Recognition of a strand edge and a tryptophan on TonB by a nanobody

The edge of a β-strand offers backbone hydrogen bonds to any chain that can line up beside it, but the surrounding side chains set further conditions. At this site on TonB from Gammaproteobacteria, a strand bearing both hydrophobic and charged residues lies next to a loop with a tryptophan. A binder has to cover the nonpolar surface while leaving the polar groups with suitable partners.

The target sequence is: MKICLLTLVLLSGGVFATDSENCDSGFPISAARQGIEGFVQLGFDISTEGKPVNIKVIKSEPEGVFDAPAICALSKWQYKPKIVNGVAVTETGVKVQLDWDLE

The starting nanobody is: QVQLVESGGGLVQPGGSLRLSCAASGFTFDKYSMYWVRQPPGKGLEWVSGIMASGGLKIYADSVEGRFTIIRDNDKKMVYLQMTSLKTEDTAVYYCAKGGHYFDLSGMDYEGQGTQVTVSS

Backbone model:
């Protein structure tokens, strides 16, 4: 179970611990109450089905505050798969930045 | 029916700034994510930036991070793209696009004519 750091903790049996479709990608309530803004830079691959996989945090500020919701938000995102010679291939080394702004 | 009207493009020198605007109508604006996409000369569409309905989460392509800022005004039903430190590679027709409730590049609607941005010395 390697798509998300949280997969191994949350679920057992035939279901992976990470269920990205049921995760919370919203602005963390404690951060919003304190007026905390920040960003997360994520690195990932795009699978042959267009899904973000192998998601890793490259950098975040504040450290650890927005990481989980950022991973959650990205995991719900769908891309157009990369096509080489008419065949879908994995695209590696993709980067994005997610900004968490209060206004 | 969804209507998106882009404006604010123009000719600018490298290092310059522009602010693009998108006026939206025909849907419940504050319930949908919004995007900017662009089409460079002779190339296909590429996504640039997205913003969730609440405005609290923004996402940027690596090529524009730190230079472009996406902003929405739900009261005026507007999306903006503030562009700074423009490069010749940013030359493209820029389109505003309506998304779904989550970021989903496969489901975007772009109905407008776009606005031309040309960066050249």
């Amino acid at each position: 179970m390697k798509i998300c750091l949280l997969t191994l903790v949350l679920l057992s049996g035939g279901v992976f611990a990470t269920d990205s479709e049921n995760c919370d990608s919203g602005f963390p309530i404690s951060a919003a109450r304190q007026g905390i803004e920040g960003f997360v830079q994520l690195g990932f691959d795009i699978s042959t089905e267009g899904k973000p996989v192998n998601i890793k945090v490259i950098k975040s500020e504040p450290e650890g505050v927005f990481d989980a919701p950022a991973i959650c938000a990205l995991s719900k995102w769908q891309y157009k798969p990369k096509i080489v010679n008419g065949v879908a291939v994995t695209e590696t080394g993709v980067k994005v930045q997610l900004d968490w702004d209060l206004e | 029916q969804v209507q998106l009207v882009e404006s604010g493009g123009g000719l600018v020198q490298p290092g310059g700034s522009l602010r693009l605007s998108c006026a939206a109508s025909g849907f419940t604006f504050d319930k949908y994510s919004m995007y900017w996409v662009r089409q460079p000369p002779g190339k296909g569409l590429e996504w640039v930036s997205g913003i969730m309905a609440s405005g609290g989460l923004k996402i940027y392509a690596d090529s524009v991070e730190g230079r472009f800022t996406i902003i929405r005004d739900n009261d005026k039903k507007m999306v903006y793209l503030q562009m700074t430190s423009l490069k010749t590679e940013d030359t493209a027709v820029y389109y505003c696009a309506k998304g779904g409730h989550y970021f989903d590049l496969s489901g975007m609607d772009y109905e407008g004519q776009g606005t031309q941005v040309t960066v050249s010395s």

All structures here are computed, and the effect of each replacement is inferred from those predictions rather than measured. Numbering is sequential along each chain and follows no antibody scheme. Target residues are marked as TonB's, and all others belong to the nanobody. Each variant is compared with the parent sequence, the best design up to that point, and only beneficial variants are carried forward.

In the starting model, the backbones of Gly56, Lys58 and Tyr60 pair with those of TonB Asp101, Asp99 and Gln97, respectively. Trp47, Leu57 and Ile59 cover neighbouring hydrophobic side chains, while Tyr102, Phe103 and Leu105, in the third hypervariable loop, gather around TonB Lys76 to Tyr79.

Asp104Asn/Leu105Pro is predicted to be deleterious. In the parent, Asp104 only grazes the target, whereas Leu105 rests against TonB Trp77 and Tyr79 and shares a backbone hydrogen bond with TonB Gln78. Proline has no amide hydrogen and restricts the backbone, which might disturb this arrangement, but the variant cannot be placed reliably enough to tell.

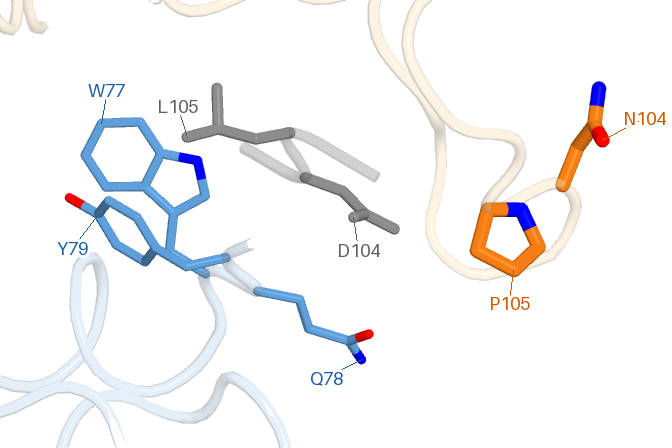
Asp104Asn/Leu105Pro is laid onto the parent's pose beside TonB Trp77, Gln78 and Tyr79, with old side chains in gray, new ones in orange and target residues in blue. In every panel, a dashed line is a polar contact in that particular model; the description keeps to bonds found in a majority of the models.

Tyr102Glu/Leu105Pro is predicted to be beneficial and becomes the parent sequence. Tyr102 lay against TonB Lys76, while Glu102 just reaches TonB Ser25. Pro105 keeps only the leucine's contact with TonB Trp77. These thinner contacts do not explain the gain, although they show that the modelled interface can accommodate proline here.

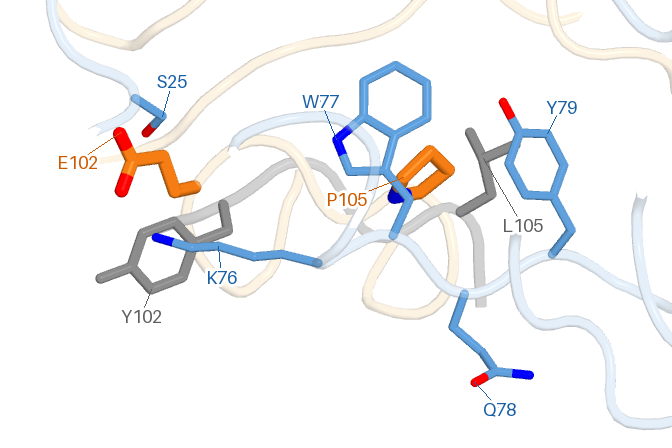
Tyr102Glu/Leu105Pro is shown with TonB Ser25 and Lys76 to Tyr79.

A strongly deleterious effect is predicted for Lys58Met/Pro105Leu. Lys58 forms a salt bridge with TonB Asp101, which uncharged methionine cannot reproduce, and the variant has no dependable binding geometry. The lost charge is a plausible cause, but the return to leucine beside TonB Trp77 may contribute.

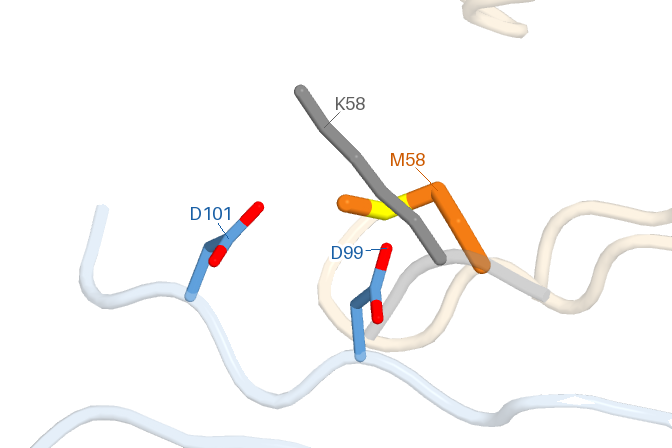
Lys58Met is shown with TonB Asp99 and Asp101.

Lys58Tyr, made alone, is predicted to be strongly deleterious. The complex is again uncertain, and this time the loss belongs to position 58. Tyrosine could in principle keep the backbone bond to TonB Asp99, so the likely deficit is the lysine's flexible, positive side chain next to TonB Asp101.

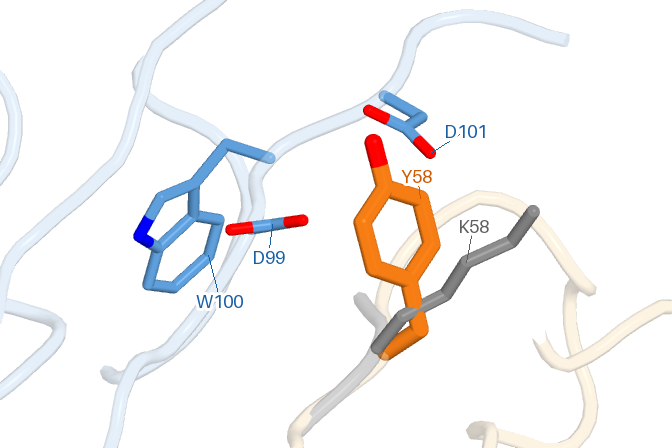
Lys58Tyr is laid onto the parent's pose beside TonB Asp99, Trp100 and Asp101.

For Gly56Ala/Lys58Asn, the prediction is strongly deleterious. Both original residues pair with the target backbone, and no reliable placement emerges without them. Asparagine is polar but short and neutral, which fits a need for charge at position 58. The alanine's share cannot be separated.

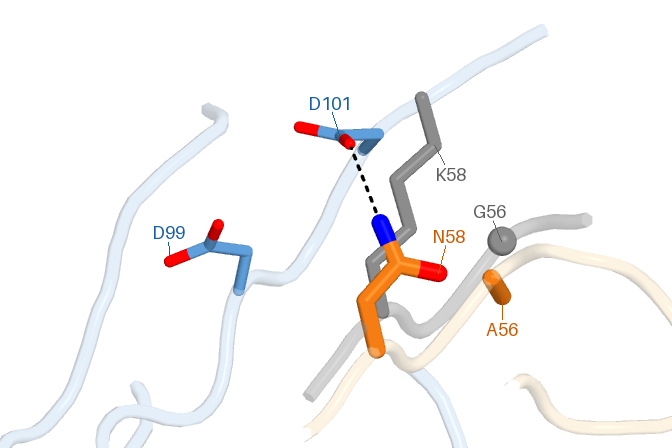
Gly56Ala/Lys58Asn is shown with TonB Asp99 and Asp101.

Leu57Trp/Phe103Tyr is predicted to be strongly deleterious. In the parent, Leu57 nestles against TonB Leu98 and Trp100, and Phe103 both touches TonB Trp77 and hydrogen-bonds to it through the backbone. An indole may be too large for the leucine's place, though the model is too uncertain to assign blame.

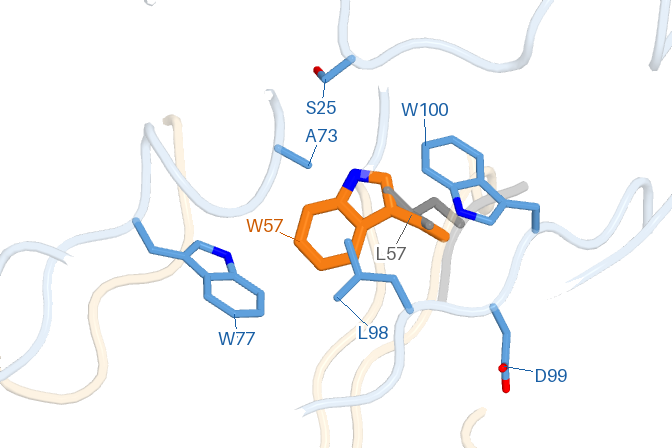
Leu57Trp is shown among target residues including TonB Trp77, Leu98 and Trp100.

The pair Glu102Ser/Asp104Trp is predicted to be deleterious. The two acidic residues make only glancing contacts, the first with TonB Ser25 and the second with TonB Lys76 to Gln78. With no trustworthy structure for the variant, lost charge and added bulk both remain possible causes.

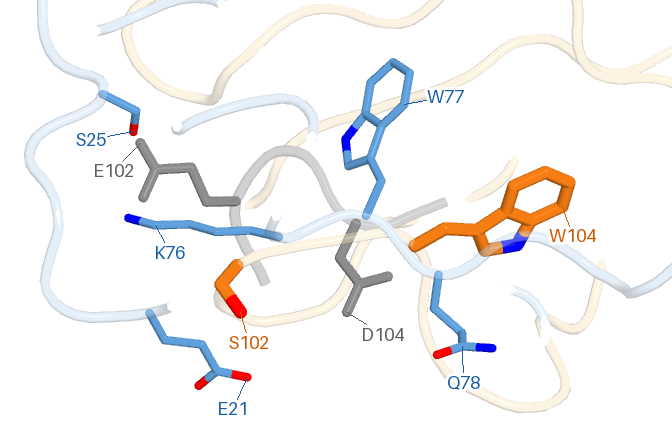
Glu102Ser/Asp104Trp is shown with TonB Glu21, Ser25 and Lys76 to Gln78.

With Asp104Asn/Gly107Asp the predicted effect is beneficial, and both replacements are kept. Where Asp104 merely brushed the target, Asn104 hydrogen-bonds to the backbone of TonB Lys76. An amide can donate to a carbonyl as a carboxylate cannot, which may explain the gain. Position 107 has no persistent contact before or after, but could act indirectly. Asn104 and Pro105 fared poorly together in the starting sequence, so their value appears to depend on the rest of the loop.

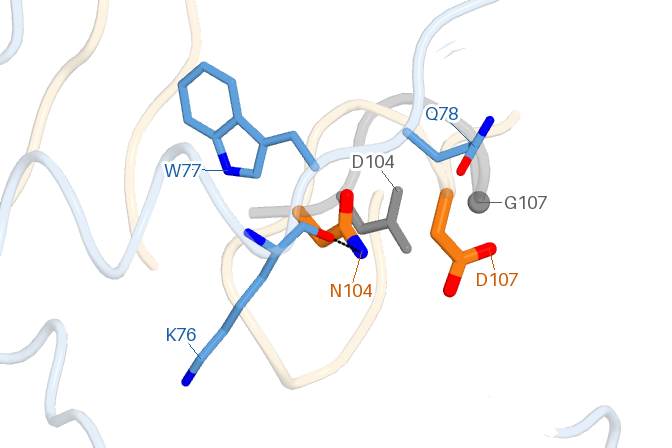
Asp104Asn/Gly107Asp is shown with TonB Lys76, Trp77 and Gln78.

Gly56Asn/Lys58Ile is predicted to be strongly deleterious. The parent's backbone pairing and salt bridge with TonB Asp101 give way to a poorly defined complex. Isoleucine is another neutral substitute for Lys58, consistent with the earlier losses, although the glycine changes too.

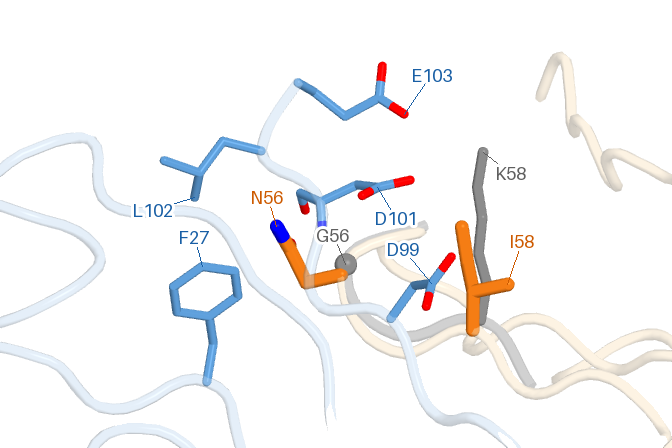
Gly56Asn/Lys58Ile is laid onto the parent's pose near TonB Phe27, Asp99 and Asp101.

The single replacement Phe103Ile is predicted to be strongly beneficial and enters the parent sequence. Both residues make the same backbone hydrogen bond to TonB Trp77. Elsewhere, TonB Gln97 gains contact with the nanobody's Tyr60 and loses a hydrogen bond to its Glu65. A β-branched side chain may favor a suitable loop shape, but the contacts do not account for so large an effect.

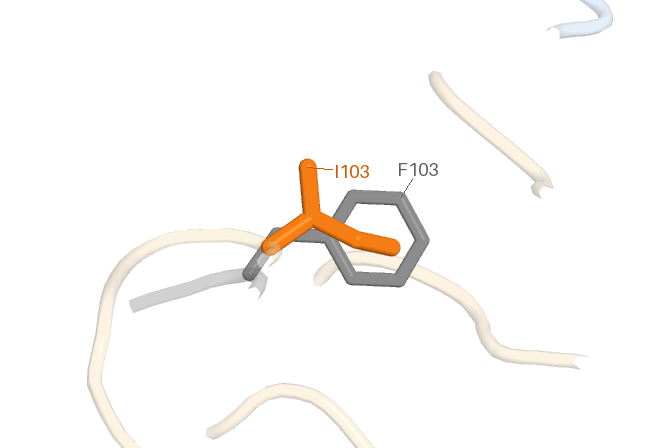
Phe103Ile is shown with no target residue close enough to be drawn.

Asp109Arg/Tyr110Phe has a strongly deleterious predicted effect. Tyr110 had leaned on TonB Ile3, whereas Arg109 and Phe110 only skim TonB Thr7 and Leu5. The nanobody shifts, and Ser106 loses its hydrogen bond to the backbone of TonB Gln78. The charge reversal or the missing hydroxyl may therefore be felt further along the loop.

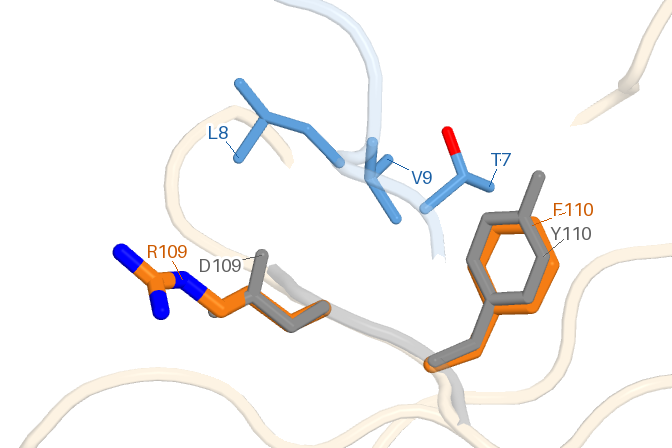
Asp109Arg/Tyr110Phe is shown near TonB Thr7, Leu8 and Val9, with the parent laid onto the new pose.

Gly55His/Pro105Trp is predicted to be deleterious. Gly55 scarcely met the target, while His55 reaches TonB Gly26. Trp105 trades the proline's contact with TonB Trp77 for one with TonB Tyr79 and a backbone bond to TonB Gln78. The nanobody moves, however, and loses both the Ile103 backbone bond and a salt bridge that Glu102 by now makes with TonB Lys76. The new contacts seem not to repay those losses.

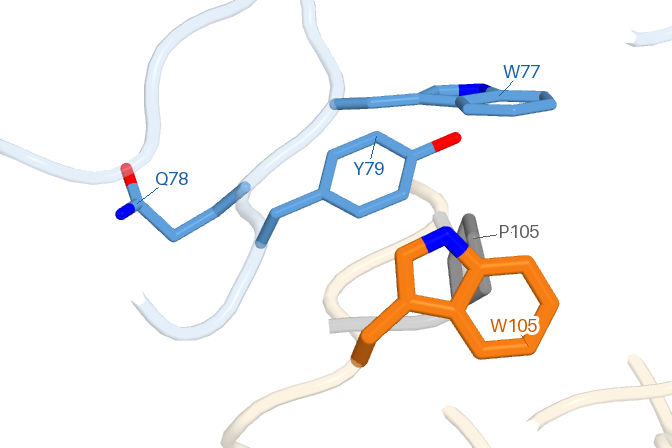
Pro105Trp is shown with TonB Trp77, Gln78 and Tyr79, with the parent laid onto the new pose.

On its own, Leu57Met is predicted to be deleterious. Methionine touches TonB Leu98 and Trp100 just as leucine does, though Tyr60 loses its packing against TonB Gln97. Hydrophobicity alone appears insufficient, and the branched, less flexible leucine probably fits this surface better.

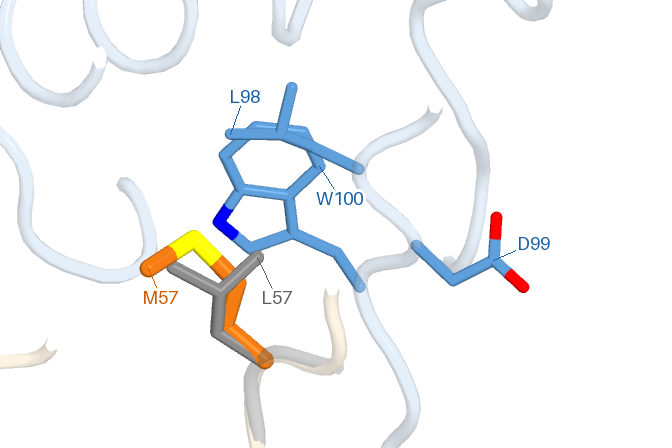
Leu57Met is shown with TonB Leu98, Asp99 and Trp100.

The prediction for Asn104Arg/Tyr110Gln is strongly deleterious. Arg104 lies along TonB Lys76 and Trp77 without the asparagine's hydrogen bond, and brings a positive charge near that lysine. Gln110 gives up the contact with TonB Ile3, and Ser106 loses its bond to TonB Gln78. Either replacement could be responsible.

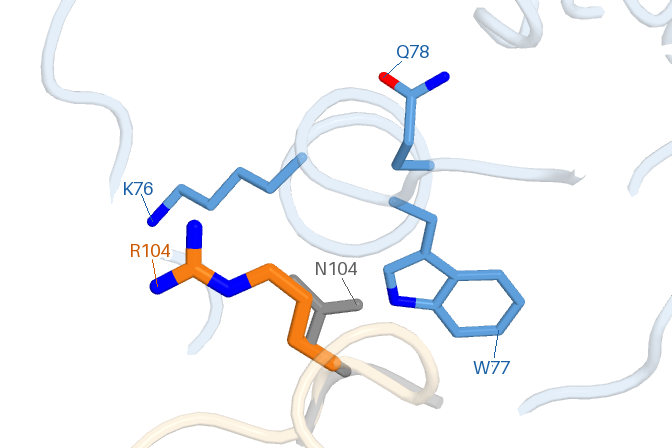
Asn104Arg is shown with TonB Lys76, Trp77 and Gln78.

Met52Ser/His101Arg is predicted to be beneficial, and the pair is carried forward. Neither position makes lasting contact with the target in parent or variant, so the contacts offer no explanation. An influence on loop shape or overall charge is possible.

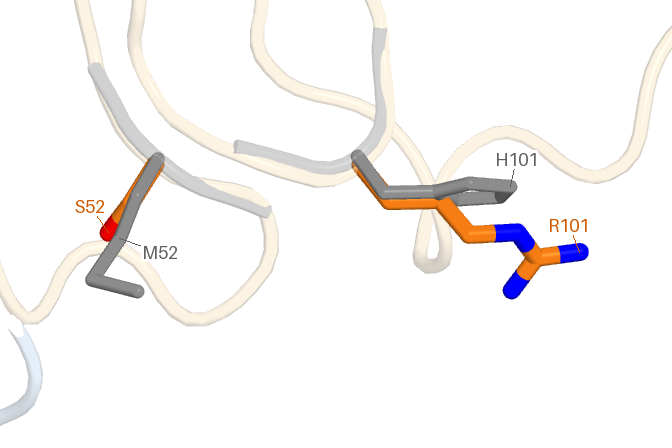
Met52Ser/His101Arg is shown with no target residue near enough to be drawn.

A deleterious effect is predicted for Gly56Asn/Asn104Asp. Asn56 retains the backbone pairing with TonB Asp101, adds a hydrogen bond there and touches TonB Phe27. Asp104, however, lacks the bond to the backbone of TonB Lys76. The Glu102 salt bridge also disappears, as does the contact of Trp47 with TonB Trp77. This supports a preference for the amide at position 104 without isolating it.

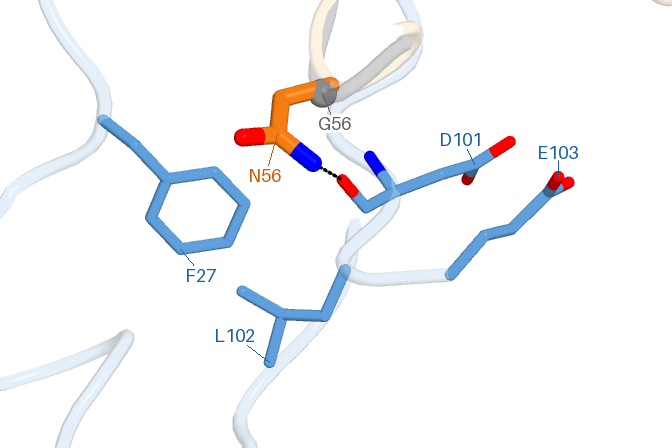
Gly56Asn is shown with TonB Phe27 and Asp101 to Glu103.

Ile59Phe/Pro105Asn is predicted to be strongly deleterious. Phe59 keeps the isoleucine's contacts with TonB Trp77 and Leu98 and extends to TonB Ala73, but Asn105 abandons the tryptophan. The nanobody is displaced, and Asn104 and Ser106 lose their bonds to the target backbone. The larger ring may wedge the partners out of position, or the loop may need the proline's rigidity.

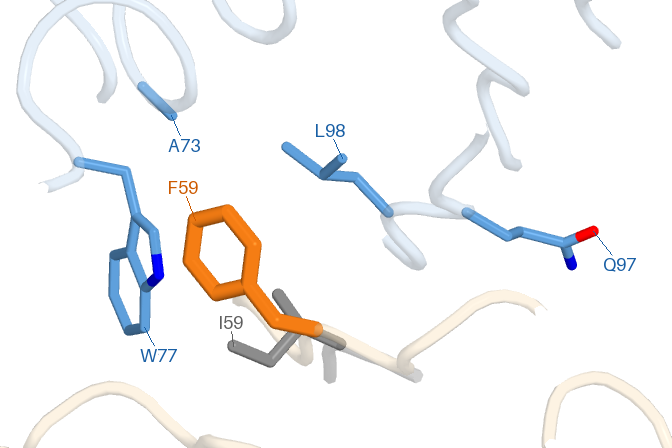
Ile59Phe is shown with TonB Ala73, Trp77, Gln97 and Leu98.

For Pro105Leu/Ser106Gln, a strongly deleterious outcome is predicted. Leu105 reaches TonB Tyr79 as well as TonB Trp77, and Gln106 still touches TonB Gln78 but lacks the serine's hydrogen bond. The orientation changes, and Asn104 also loses its bond. Extra nonpolar contact seems a poor exchange for these short polar links.

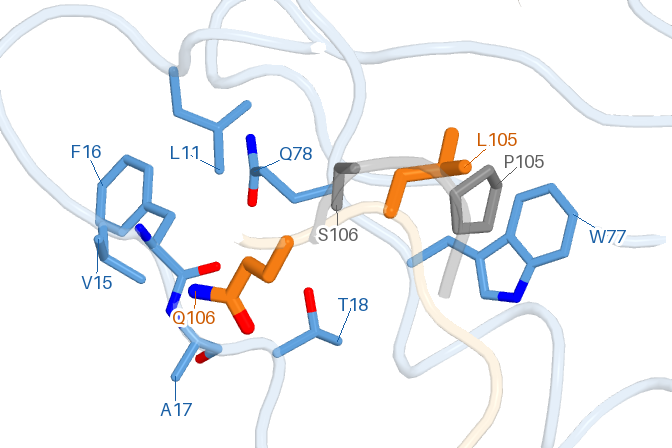
Pro105Leu/Ser106Gln is shown near residues including TonB Phe16, Trp77 and Gln78, with the parent laid onto the new pose.

Gly56Leu/Ile103Pro is predicted to be deleterious. Both positions keep their backbone hydrogen bonds, and Leu56 adds contacts with TonB Phe27 and Leu102. Yet the nanobody settles differently, losing the packing of Trp47 against TonB Trp77 and of Tyr60 against TonB Gln97. Contact gained at the rim may come at the expense of the centre.

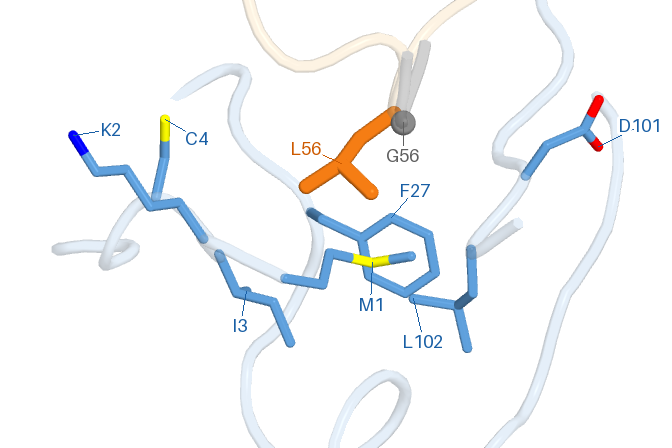
Gly56Leu is shown with TonB Met1 to Cys4, Phe27, Asp101 and Leu102.

The best design overall is Met52Ser/His101Arg/Tyr102Glu/Phe103Ile/Asp104Asn/Leu105Pro/Gly107Asp. It is predicted to be far better than the starting nanobody, and its interface is modelled with confidence.

Its sequence is: QVQLVESGGGLVQPGGSLRLSCAASGFTFDKYSMYWVRQPPGKGLEWVSGISASGGLKIYADSVEGRFTIIRDNDKKMVYLQMTSLKTEDTAVYYCAKGGREINPSDMDYEGQGTQVTVSS

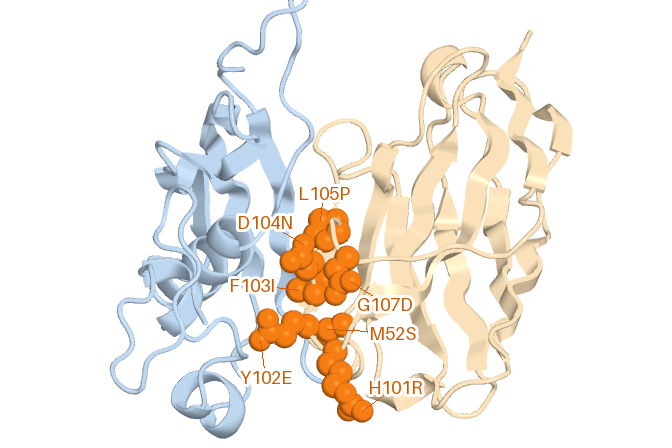
The whole final complex is shown with TonB in pale blue, the nanobody in pale orange and the side chains that differ from the start as orange spheres.

The predictions favor a binder that pairs with TonB Gln97 to Asp101 through the backbones of its own positions 56, 58 and 60, with Lys58 supplying a positive charge to TonB Asp101. Beside this pairing, Trp47 and the branched aliphatic Leu57 and Ile59 cover TonB Trp77, Val96, Leu98 and Trp100. In the third hypervariable loop, they favor isoleucine over phenylalanine at position 103. On the less direct evidence of paired replacements, they also favor an acidic Glu102 facing TonB Lys76, a compact Pro105 against TonB Trp77, and the small hydrogen-bond donors Asn104 and Ser106 directed at the target backbone.

The changes to avoid, by the same predictions, are neutral residues at position 58 and methionine at 57. Larger side chains at 56, 57, 59 and 104 to 106, and replacements of Tyr110, are also suspect, although they were tried only in combination. Added contact with this target is not expected to help when it shifts the binder and breaks the bonds and packing already in place.